Mutating a minibinder against a PadR-family protein domain

The target was a transcription regulator PadR N-terminal domain-containing protein from Erythrobacteraceae.

Target sequence: MPSPLTHHESHILAIIRKWQPVTAYFVRKAIPRSLATTFSDSPGSIYPAIERLKKRELIDTEPGPENARKSELLSCTAQGEEAAQTWITTIVHSDLLPEDPWRTRVLLSEGLTLHDRRLWLLAMRSAVAVELDRILARIEIATDRFELDALENARLTSDARTIWIDRLIARTLTDEPNQNPDKP

Starting binder sequence: EKTPYELLQIYLDGDYDELEAELAKMSSDAIGQLQYFFRVLADGDDPDEEMREGYEGFYNYLKRYAASQ

Predicted starting complex, target first:
Amino acid sequence: MPSPLTHHESHILAIIRKWQPVTAYFVRKAIPRSLATTFSDSPGSIYPAIERLKKRELIDTEPGPENARKSELLSCTAQGEEAAQTWITTIVHSDLLPEDPWRTRVLLSEGLTLHDRRLWLLAMRSAVAVELDRILARIEIATDRFELDALENARLTSDARTIWIDRLIARTLTDEPNQNPDKP
Amino acid sequence: EKTPYELLQIYLDGDYDELEAELAKMSSDAIGQLQYFFRVLADGDDPDEEMREGYEGFYNYLKRYAASQ
């Protein structure tokens, strides 16, 4: 009896569907460019997942060409095509508010001194600026229309984080260590 | 329609008239996807230097081709 695909298996299958026919090496190198930080691109993760997809008859193989080191080429079966499309188009509750570790850390940050809070927020602001530069550089050279659509989401997310962090910093500049004016 | 590996082989063989004829059959979206495909491979860590040079060379060829359209 087939079990549900994991998100990692579904991601790999969707890469194969989009670019087929492709080698497992291509899949491994494409994963970091998918803008997903939770999916491993290691050989120890990817190759077993591909073997499971083969066993489920979701992908087929054929001999590869010399300019791909004769590595086998992967393609979706009809069932693989359907499974990938279903994963892409399914909306689940956990997708509605994507996790942001910084959101959680801010929620739990009451104990920081004003000094440590300012240092932390400035470090976050610097990190976001660096990441935004990387995103903009990728947008400048992007040639796949769907890549551009995904990068737009990444760009807008970075912009929102920048605005959010700047507001938090501004609050530390107007706040004094005095948390409560003592009642006279 | 030729696969990215078949197109790569035409490039590596130096058959640029045939290559240009094949690329001319493709939409601008398809050319952009082909550029993405070889950018992924060119940015990889394939230990074979000749393979990396081939991917990078074809990627740069495609970029020039697209700019000339």

All structures and binding outcomes here were predicted by computation, not measured.

The first round made G32S in the binder's third helix, where the glycine backbone was hydrogen-bonded to target T143. Due to this mutation, the predicted interaction was undermined, and the parent sequence was kept. The variant could not be placed reliably on the target. Glycine lacks a side chain, so it may have allowed a close backbone approach that even serine obstructed.

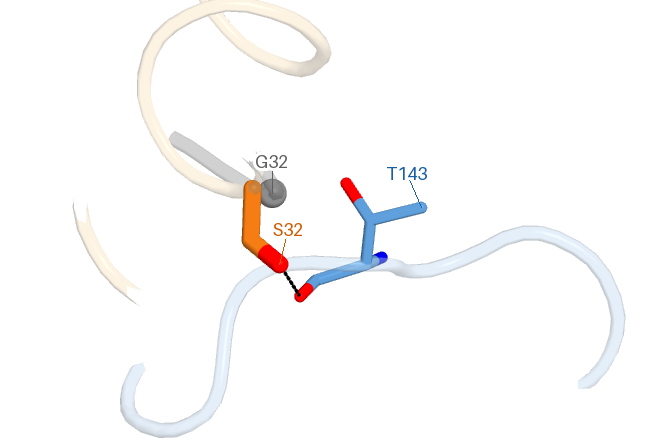
G32S near target T143, with the old side chain gray, the new one orange and target residues blue. These views use one predicted model apiece and draw its polar contacts as dashes; some don't hold up in repeat predictions, and the text doesn't count them.

G44K altered a binder loop glycine that only grazed target Y25 and K29. When it was introduced, the predicted verdict was no change, and the parent stood. The lysine found no lasting partner. Binder D43 switched its salt bridge from target R33 to K29, and hydrogen bonding to target Y25 passed from binder D45 to D46, suggesting a loop with interchangeable contacts.

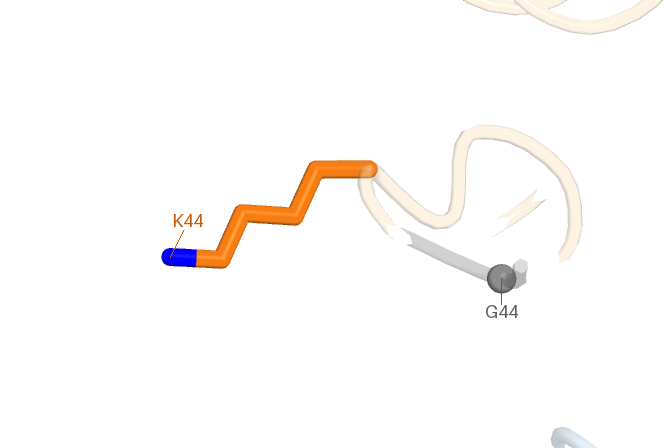
G44K, with the old binder laid onto the new pose and no target residue near enough to draw.

Q33S shortened a binder side chain that rested against target W19. The verdict was improved predicted binding, and the variant became the parent sequence. Serine still touched W19, so the contacts alone did not explain the gain. A smaller residue may have fitted more easily beside the bulky indole ring.

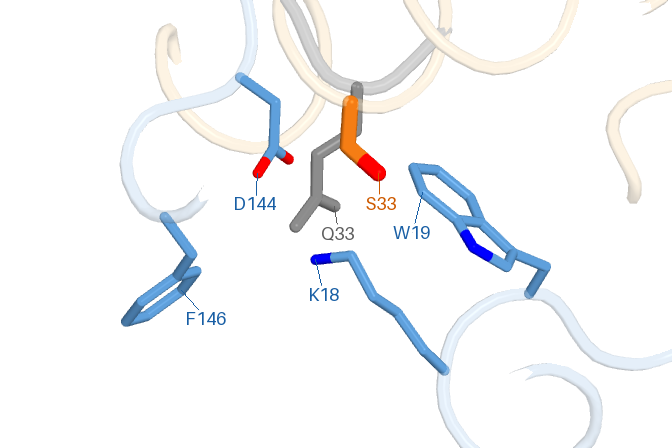
Q33S among target K18, W19, D144 and F146.

The next round combined F37W and D43W. Binder F37 had nestled against target W19, V22 and F26, while D43 formed a salt bridge with target R33. Due to the pair, the modeled interaction was severely undermined, and both were discarded. No dependable pose emerged. Crowding of the hydrophobic patch and loss of the charge pair were both plausible causes.

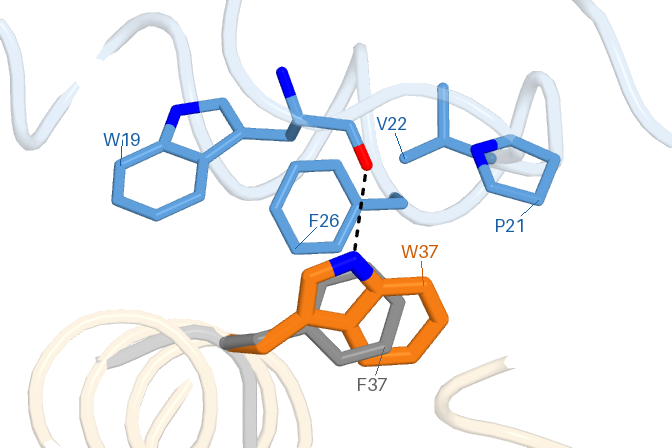
F37W with target W19, P21, V22 and F26.

Q35M and G44A changed a binder glutamine lying against target T143 and the loop glycine near target Y25 and K29. With both introduced, predicted binding was essentially unchanged, and the parent was retained. Methionine kept the T143 contact and alanine settled against Y25 and K29, but binder D45 lost its polar bonds to those two residues. The gains and losses may have canceled.

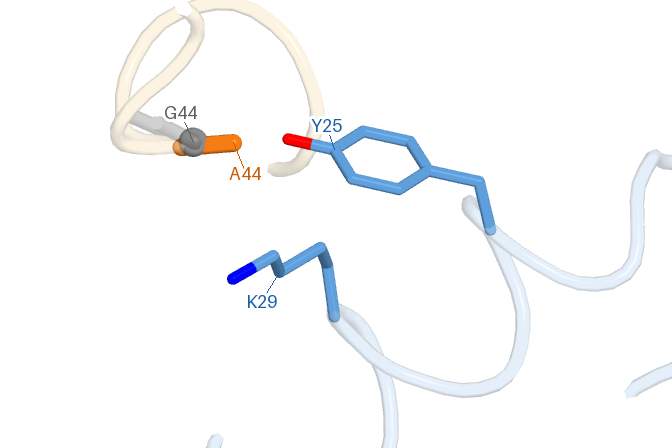
G44A beside target Y25 and K29.

P4Q, A30K and L62T replaced binder residues that had no persistent contact with the target. The verdict was greatly improved predicted binding, and this became the parent sequence. Q4, in the first helix, formed hydrogen bonds to the backbone of target W19 and P21, which a proline side chain cannot do. Binder K30 and T62 stayed clear of the target. The new bonds offered the simplest explanation, although no mutation was tested alone.

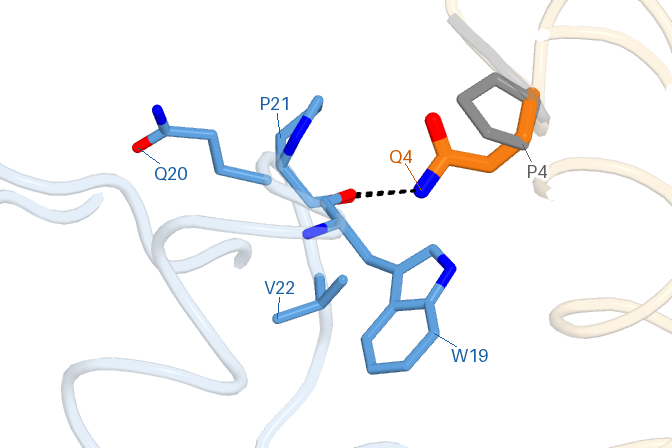
P4Q near target W19, Q20, P21 and V22.

Q4P and S33Q then restored two starting residues, alongside M51L. In the parent, binder Q4 bonded to the target backbone, S33 was by now hydrogen-bonded to target W19, and M51 touched target N67. Due to these mutations, the predicted interaction was undermined, and the parent stayed. Proline lost steady contact, and glutamine merely leaned on W19, while leucine reached target N67 and R69. The missing hydrogen bonds at positions 4 and 33 were a likely cause.

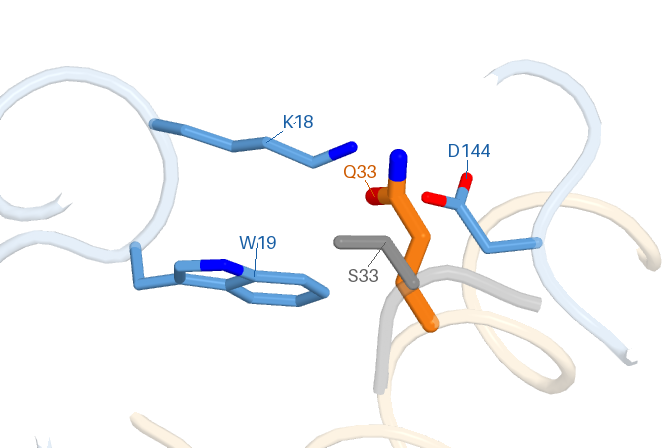
S33Q with target K18, W19 and D144.

L8I, D29S and L41M came together. Binder L8 had lain against target N67, D29 had paired with target R145, and L41 had met target Y25 and F26. When they were introduced, the predicted verdict was impairment, and none was kept. Methionine preserved both aromatic contacts, but isoleucine scarcely reached N67 and serine gave up the salt bridge. These losses may have outweighed new contacts from binder Y5 and F37.

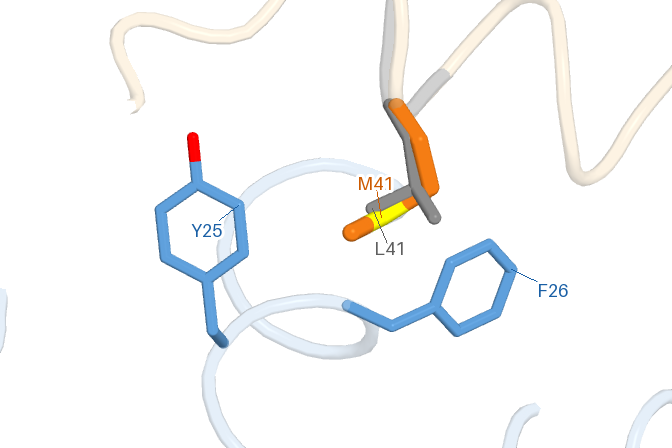
L41M against target Y25 and F26.

The following round made S33I, Y36G and D46A. Binder S33 had hydrogen-bonded to target W19, and Y36 had spanned target W19, R33, D144 and E147 while bonding through the backbone to T143. Binder D46 had held target Y25 by a backbone hydrogen bond and R69 by a salt bridge. The verdict was sharply reduced predicted binding, so the parent remained. Isoleucine touched W19 without hydrogen bonding, and the glycine and alanine only brushed the target. Removing the broad tyrosine ring, and leaving helix-destabilizing glycine in its place, was probably costly, though its share could not be separated.

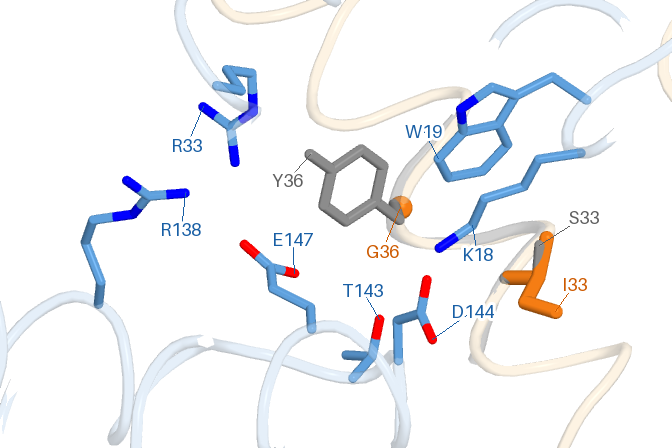
Y36G and S33I among target W19, R33, T143, D144 and E147.

Y5F, Q35K and D46Y followed. Binder Y5 had sat against target P65, A68 and L73 with a backbone hydrogen bond to N67; Q35 touched target T143, and D46 held target Y25 and R69. Due to this set, the modeled interaction was undermined, and it was dropped. Phenylalanine and lysine preserved their predecessors' contacts, whereas Y46 lay against Y25 and R69 without the polar bonds. As with D46A, losing the negative charge opposite the arginine was a plausible contributor.

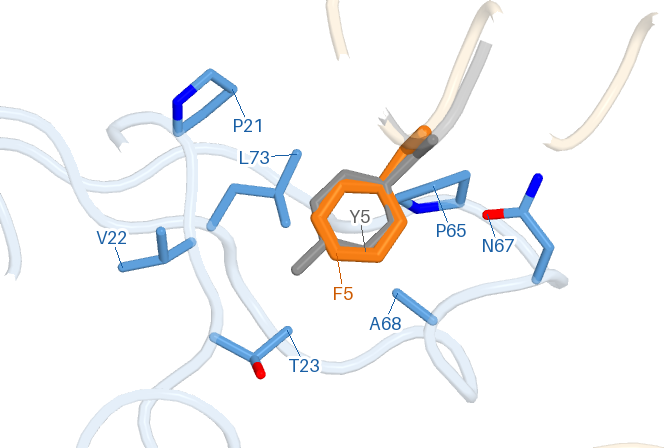
Y5F with target V22, T23, P65, N67, A68 and L73.

Q35M returned, this time with F58T. Binder Q35 lay against target T143, and F58 had no regular target partner. With these introduced, the predicted verdict was improvement, and the variant became the parent sequence. M35 stayed on T143, and T58 remained off the interface. Elsewhere, binder Y5 and F37 gained contact with target V22, and Y5 bonded to the backbone of target T23. Since Q35M had brought no gain alongside G44A, F58T may have helped by subtly reseating the helices, but neither mutation was isolated.

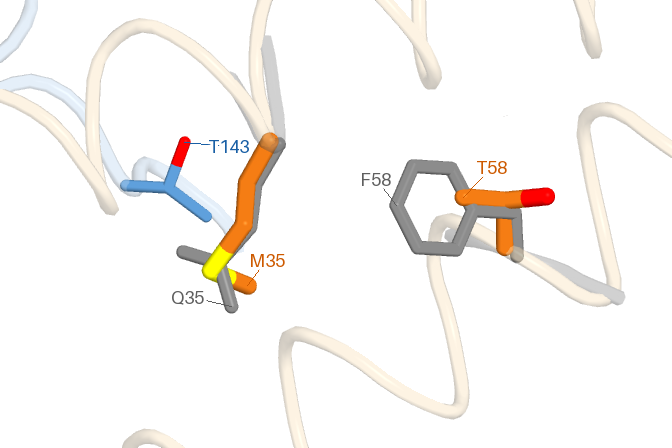
Q35M and F58T, with target T143.

T3N and L12I altered binder T3, which touched target P21, and L12, which skimmed target N67. The verdict was unchanged predicted binding, and the parent was kept. Asparagine maintained the P21 contact, while isoleucine had no consistent partner. Both positions seemed peripheral enough to tolerate modest substitutions.

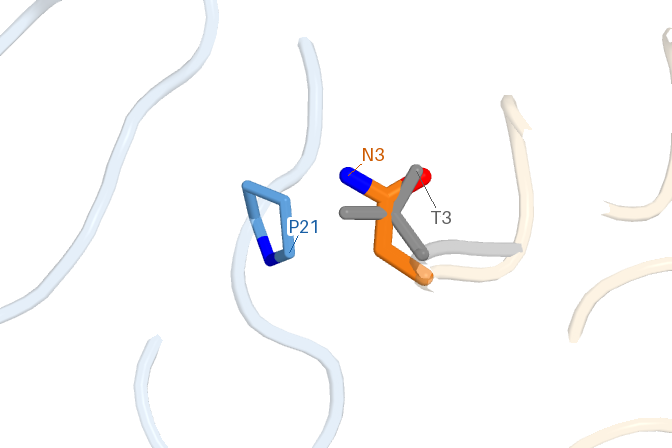
T3N beside target P21.

G44A was next made alone, at the binder glycine bordering target Y25 and K29. The predicted interaction was undisturbed by it, and the parent stood. Alanine touched K29, while binder D45 again lost its bonds to Y25 and K29. As with lysine, a side chain here appeared to rearrange the loop's contacts without net benefit.

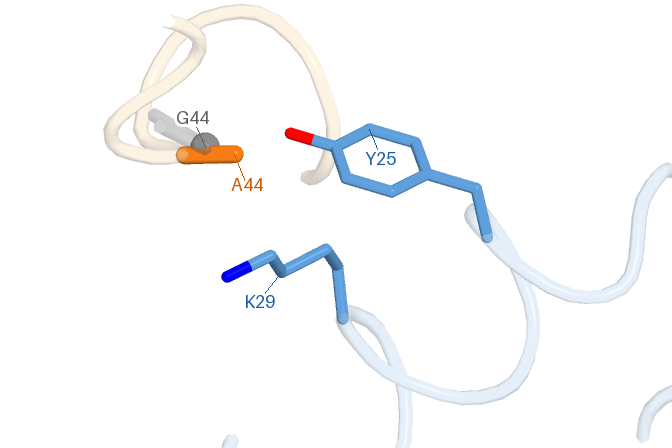
G44A near target Y25 and K29.

P47A and M51D replaced binder residues resting on target R69 and N67, respectively. When both were introduced, the predicted verdict was no change, and neither was adopted. A47 barely reached target Y25, and D51 formed a salt bridge with R69. Binder D46 gained a salt bridge with target R28, but the loop's backbone hydrogen bonds to Y25 disappeared. The new charge pairs may only have offset what was lost.

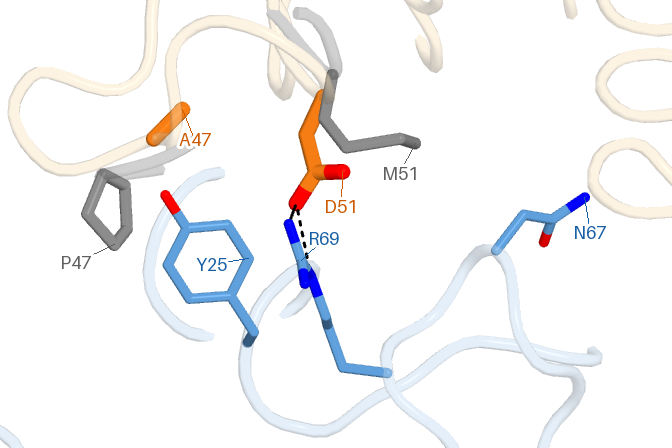
M51D and P47A with target Y25, N67 and R69.

M51D was also paired with G54A, again replacing the methionine on target N67, along with a binder glycine that had no stable target contact. The verdict was reduced predicted binding, leaving the parent in place. Binder D51 and D48 both paired with target R69, A54 remained out of contact, and the backbone bonds to target Y25 were again lost. The contacts did not clearly explain the difference from the previous round. Alanine may have crowded the binder's own fold, or P47A may have helped accommodate D51.

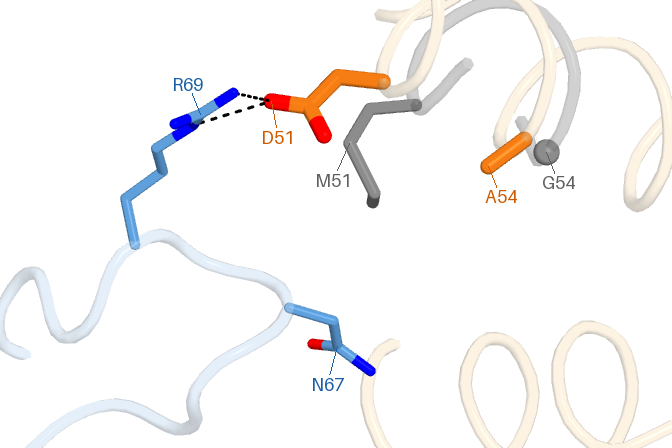
M51D and G54A, with target N67 and R69.

The best design overall carried P4Q, A30K, Q33S, Q35M, F58T and L62T. It had a confidently modeled interface and was predicted to bind far better than the starting binder.

Final binder sequence: EKTQYELLQIYLDGDYDELEAELAKMSSDKIGSLMYFFRVLADGDDPDEEMREGYEGTYNYTKRYAASQ

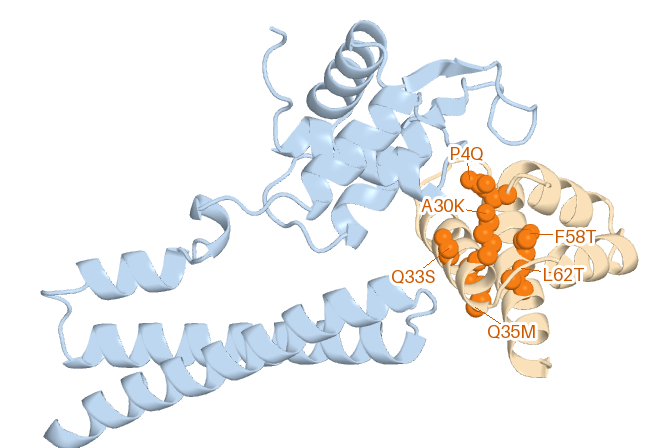
The final complex, with the target pale blue, the binder pale orange and side chains that differ from the start as orange spheres.

The predictions favored a binder whose third helix covered the target's aromatic patch at W19, Y25 and F26, using rings at Y36 and F37 and aliphatic side chains at V40 and L41. Single mutations supported glycine at binder position 32, against target T143, and a small serine at 33, beside target W19. Evidence from combined mutations favored a hydrogen-bond donor such as glutamine at 4, and acids at 29, 43 and 46 facing target R145, R33 and R69. Binder Y5, L8, Q9 and M51 engaged the target loop around N67, while positions 3, 12 and 44 appeared tolerant.

The predictions argued against serine at 32 and against sets of mutations that enlarged F37, stripped away the Y36 ring, restored proline at 4 or removed those acids. Extra salt bridges to target R69 brought no predicted gain when they came with the loss of backbone hydrogen bonds to target Y25.